Target, a cysteine-rich CPCC domain-containing protein from Planococcaceae: MHREKCQCCGYPTLKKRLYDEICMLCDWEDGSFSKYTPEKIDGGPNGDYSLKEARRNFEAHLTMYRKKPKSLNSTLLEKKRMLIKAYSSLSSEENNEEPESAKWERILKLEQSLLLEGWE

Starting binder, an 80-residue minibinder: SKYSDEEYEEMIMEAIETATPKEFYEAAKEMAKNLKEFYAIKRAARDLHKRVRGSLSPRRRARLRQYYQILLFIDAELDL

The site on the target has two main parts: an acidic patch, with Asp20, Asp27 and Glu29 around Ile22, and a more hydrophobic C-terminal stretch that includes Leu115, Leu116 and Trp119. Binder helix 3 faces the first, helix 2 faces the second, and helix 4 spans both. All structures and binding effects here come from a prediction model, not from lab experiments. Each mutant is compared with the template, meaning the best design so far.

Aspartate in place of Gln69, on helix 4, gives a far poorer predicted binder. The glutamine rests against target Ile22, whereas aspartate only grazes Ile22 and Leu115. The shorter side chain probably packs less well, and it brings a negative charge near target Asp27.

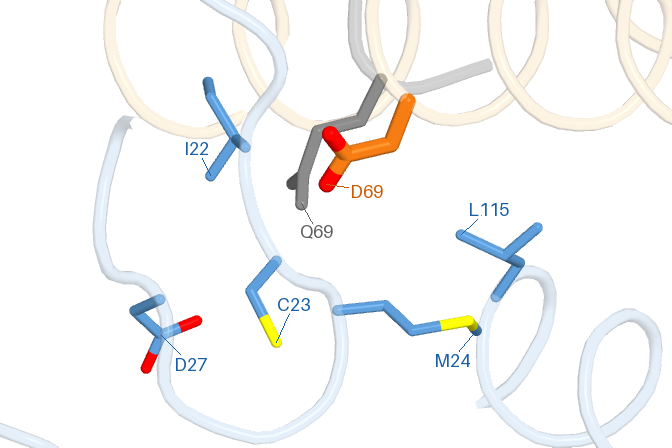
Aspartate (orange) in place of Gln69 (gray), with target Ile22, Met24, Asp27 and Leu115 in blue. In every panel, a dashed line is a polar contact in that particular model; the description keeps to bonds found in a majority of the models.

Valine in place of Tyr68, also on helix 4, scores below the template. Tyrosine hydrogen-bonds to the backbone of target Asp20 and lies against Asp20 and Ile22. Valine has neither the reach nor the hydroxyl, and makes no lasting contact.

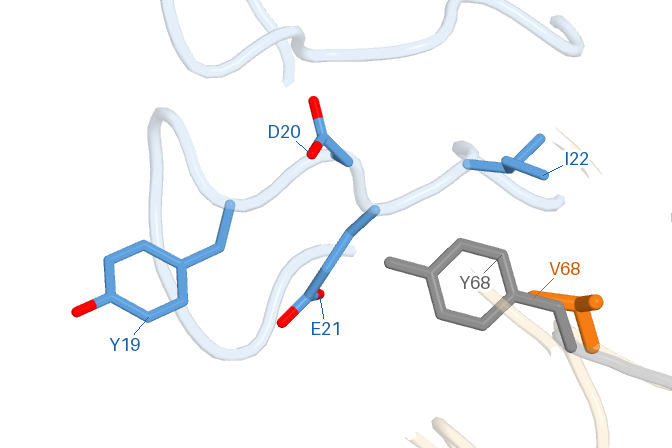
Valine in place of Tyr68, beside target Asp20 and Ile22.

With alanine in place of Tyr67 on the same helix, the predicted effect is positive, and this becomes the template. The tyrosine has no stable target contact, while alanine sits against target Trp119. Binder Tyr25 shifts its packing from Trp119 to target Gln112 and Leu116, and binder Gln66 gains a hydrogen bond to the backbone of target Leu115. Removing the ring may let this end of the target settle more comfortably.

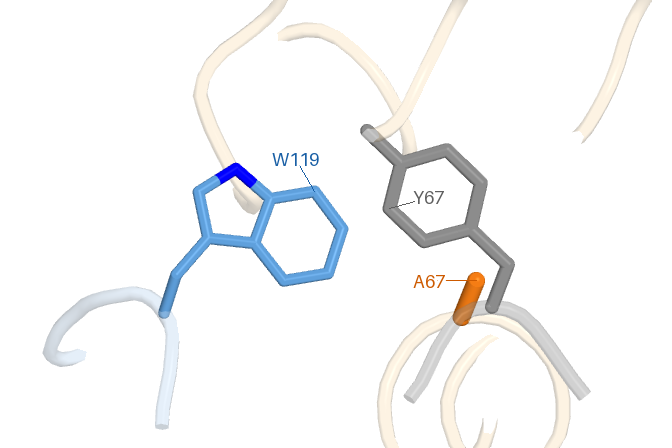
Alanine in place of Tyr67, with target Trp119.

Lysine in place of Glu77, late in helix 4, scores level with the template and is not kept. Glutamate has no steady partner here, and lysine only brushes target Leu108 and Gln112, which may be why reversing the charge matters little.

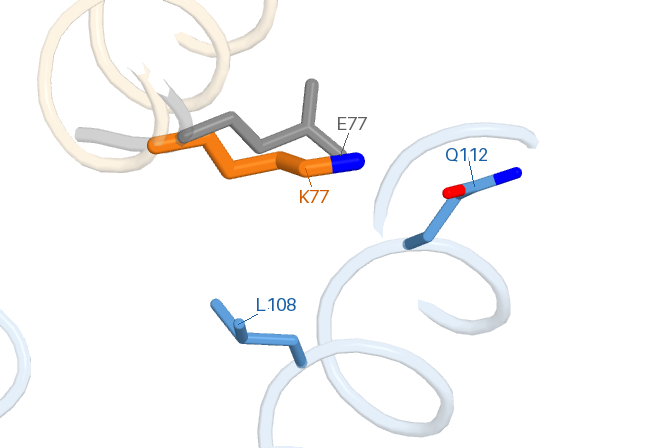
Lysine in place of Glu77, near target Leu108 and Gln112.

Tyrosine in place of Gln69 is computed to be strongly unfavorable. It adds packing against target Met24 and Leu115 and a hydrogen bond to Asp27, but gives up the bond that glutamine makes to the target's Ile22 backbone in this template. Taken with the aspartate result, this suggests a spot suited to a medium-sized, neutral hydrogen-bond donor.

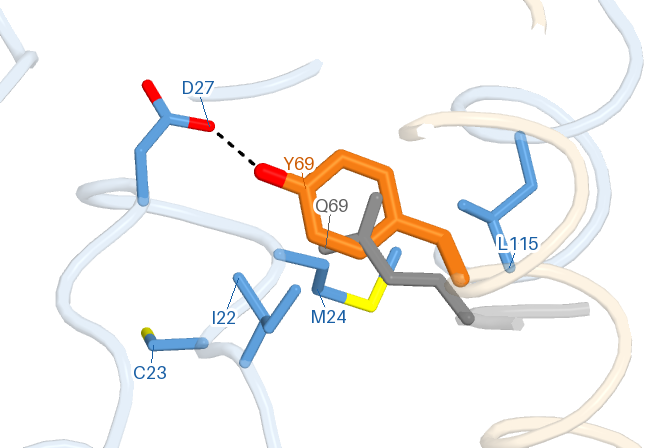
Tyrosine in place of Gln69, among target Ile22, Met24, Asp27 and Leu115.

Lysine in place of Pro21, on helix 2, has a neutral predicted effect, so proline stays. Proline lies against target Leu116, Gly118 and Trp119. Lysine's long chain covers Leu115, Leu116 and Trp119, and it hydrogen-bonds to the target backbone at Leu115 and Glu117, apparently an even trade.

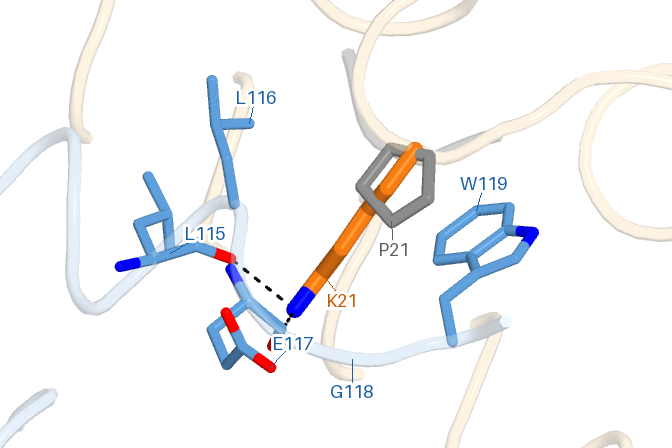
Lysine in place of Pro21, with target Leu115 through Trp119.

The mutant with asparagine in place of Lys50, on helix 3, is less likely to bind, by the model. Lysine packs against target Asp20 and forms a salt bridge with it. Asparagine offers only a hydrogen bond, so the lost charge and length are the likely cost.

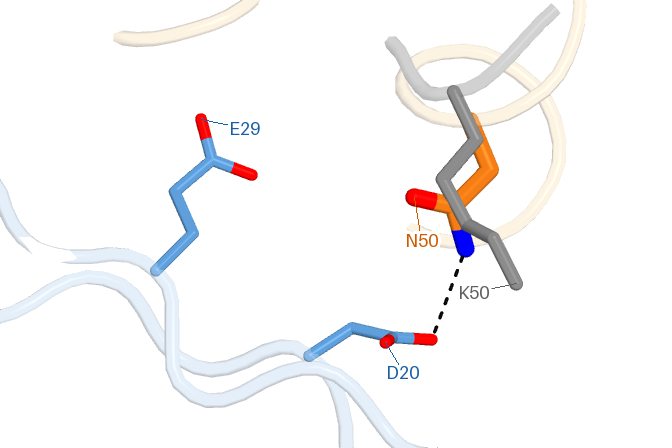
Asparagine in place of Lys50, with target Asp20 and Glu29.

Asparagine in place of Pro21 makes a poorer predicted binder. Of proline's partners on the target it retains only Trp119, and binder Ile70 also loses touch with target Leu116. A short polar side chain probably cannot cover this greasy surface as proline or the stem of lysine can.

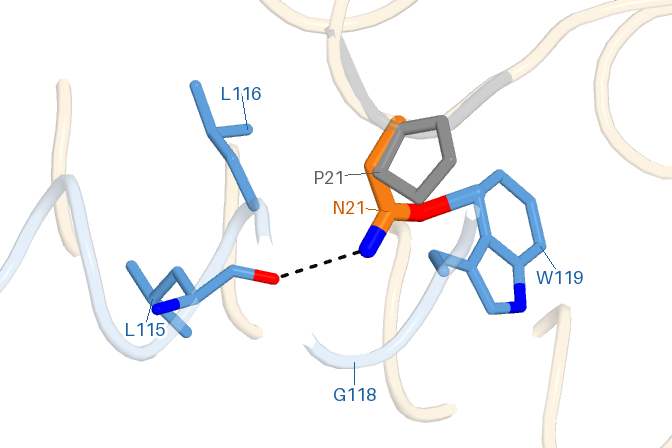
Asparagine in place of Pro21, near target Leu116, Gly118 and Trp119.

Arginine in place of Phe24, on helix 2, scores far below the template. Phenylalanine only skims target Trp119 and arginine has no steady contact, so direct interactions hardly explain the drop. Binder Tyr25 and Ile70 both change partners, hinting that the ring supports the binder's own packing.

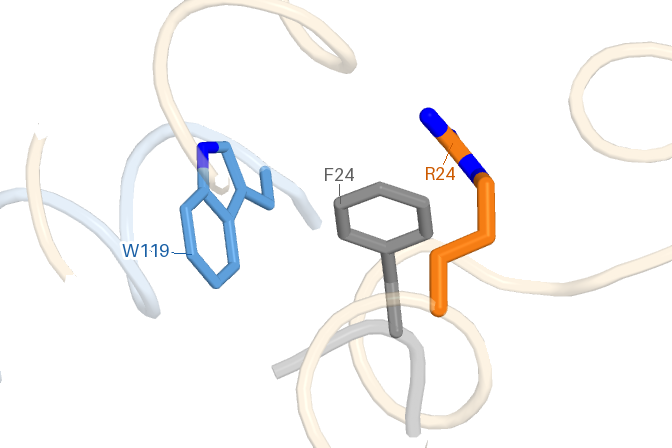
Arginine in place of Phe24, with target Trp119.

Phenylalanine in place of Pro21 leaves predicted binding about the same and is not carried forward. The ring meets target Gln112, Leu115, Leu116 and Trp119, while binder Tyr25 loses its hydrogen bond to Gln112. Like proline and lysine, and unlike asparagine, it covers Leu116, which may be what counts here.

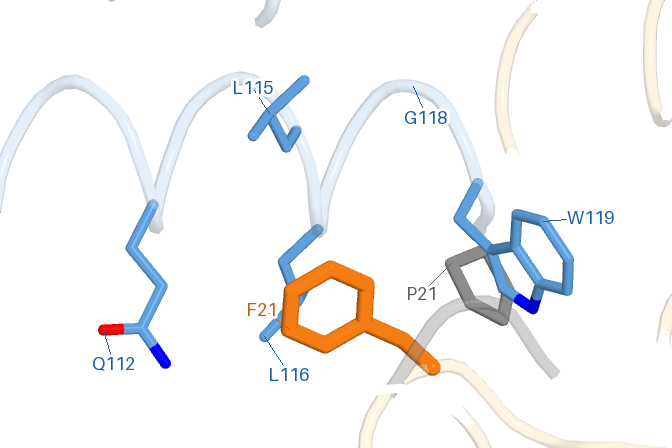
Phenylalanine in place of Pro21, with target Gln112, Leu115, Leu116 and Trp119.

For tryptophan in place of Tyr68, the predicted effect is strongly negative. It keeps tyrosine's bond to the backbone of target Asp20 and its packing with Asp20 and Ile22, so these contacts don't account for the result. With valine also unfavorable, the position may need something close to tyrosine's size and shape.

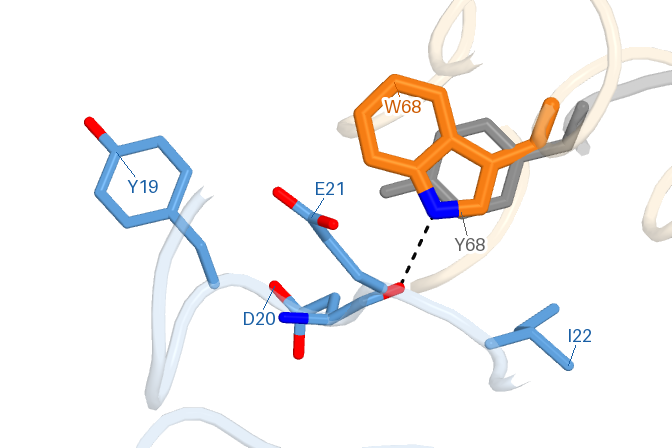
Tryptophan in place of Tyr68, beside target Asp20 and Ile22.

Tyrosine in place of Arg65, on helix 4, is computed to be unfavorable. It still touches target Ile22 and hydrogen-bonds to Asp27, but arginine's salt bridges to Asp27 and Glu29 are gone. A neutral donor seems an inadequate substitute for the charge.

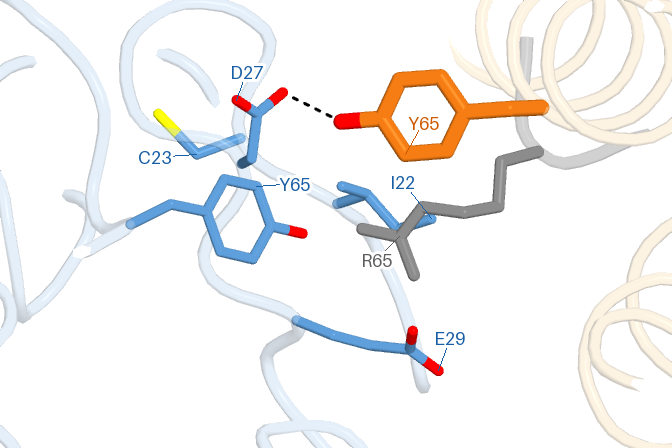
Tyrosine in place of binder Arg65, with target Ile22, Asp27 and Glu29.

Tyrosine in place of Arg53, on helix 3, leaves the design much less likely to bind, by the model. Both side chains lean on target Pro45, but only arginine pairs with Glu29, which again points to the missing salt bridge.

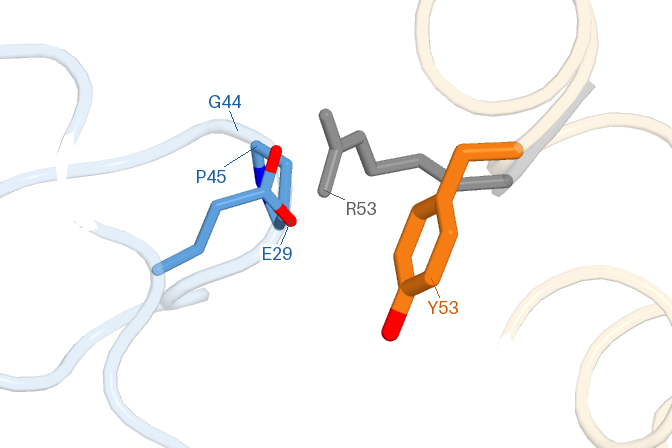
Tyrosine in place of Arg53, with target Glu29 and Pro45.

Isoleucine in place of Ala67 scores on a par with the template, and alanine is retained. Alanine's contact with target Trp119 disappears, as does the bond from binder Gln66 to target Leu115. The earlier gain therefore probably owes more to removing tyrosine than to either contact.

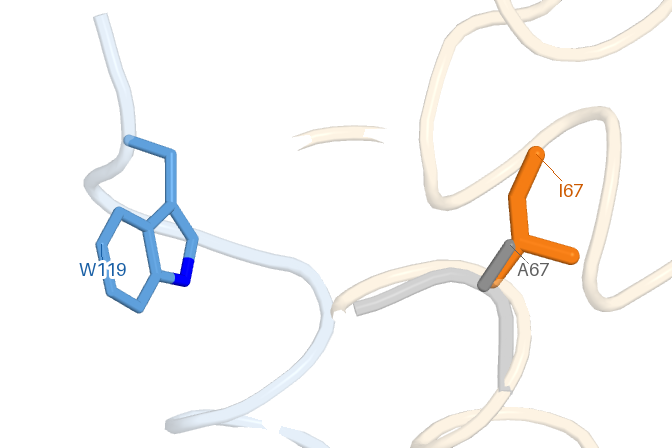
Isoleucine in place of Ala67, with target Trp119.

Phenylalanine in place of Arg63, on helix 4, yields a poorer predicted binder. Arginine lies against target Trp119, and phenylalanine holds no target contact. The flexible arginine may reach the indole where a rigid ring cannot.

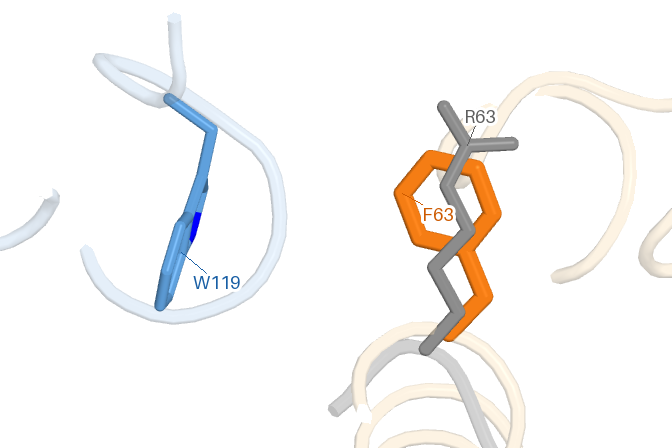
Phenylalanine in place of Arg63, near target Trp119.

Leucine in place of Phe73, on helix 4, is computed to be favorable and is kept. It touches the same target residues as phenylalanine: Leu108, Glu111, Gln112 and Leu115. The difference appears a turn away, where binder Gln69 gains packing with target Met24 and hydrogen bonds to Asp27 and the Cys23 backbone. The smaller leucine plausibly lets the helix seat more closely.

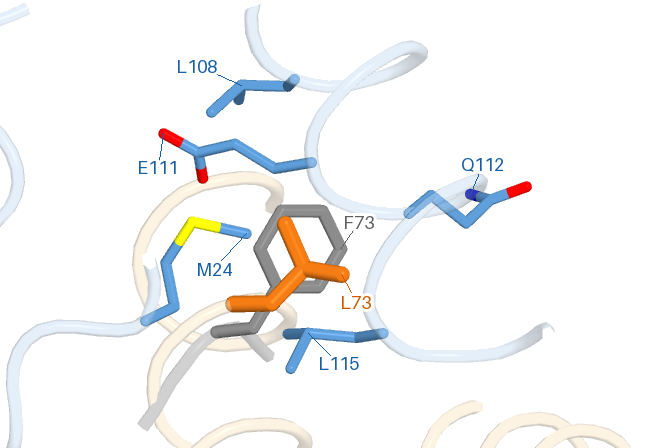
Leucine in place of Phe73, with target Met24, Leu108, Glu111, Gln112 and Leu115.

The best design overall carries alanine in place of Tyr67 and leucine in place of Phe73, and is a far better predicted binder than the start: SKYSDEEYEEMIMEAIETATPKEFYEAAKEMAKNLKEFYAIKRAARDLHKRVRGSLSPRRRARLRQAYQILLLIDAELDL

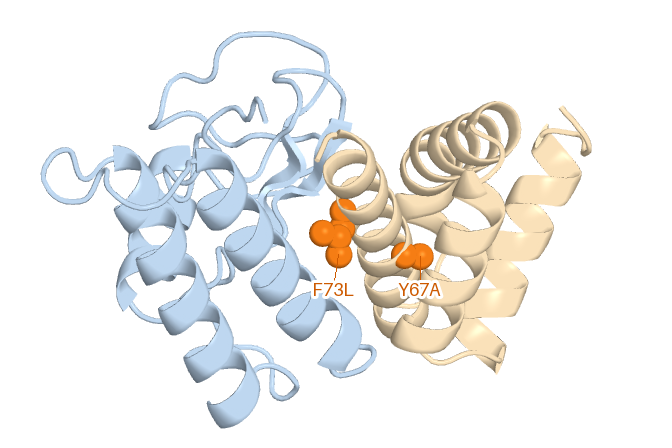
The whole final complex, with the target pale blue, the binder pale orange, and binder Ala67 and Leu73 as orange spheres.

Against this target, the predictions favor positive charge facing the acidic patch: binder Lys50 for Asp20, Arg53 for Glu29, and Arg65 for Asp27 and Glu29. Beside target Ile22 they favor a close fit, with tyrosine at binder position 68 and glutamine at 69. Toward the target's C-terminal stretch, they prefer leucine to phenylalanine at binder position 73, alanine or isoleucine to tyrosine at 67, arginine at 63, and enough nonpolar surface at 21 to cover target Leu116.

The binder changes to avoid, by the model, are neutral replacements at 50, 53 and 65, the smaller and larger substitutes tried at 68 and 69, a short polar residue at 21, and arginine in place of Phe24. Extra contacts alone are a poor guide, as tyrosine at 69 shows.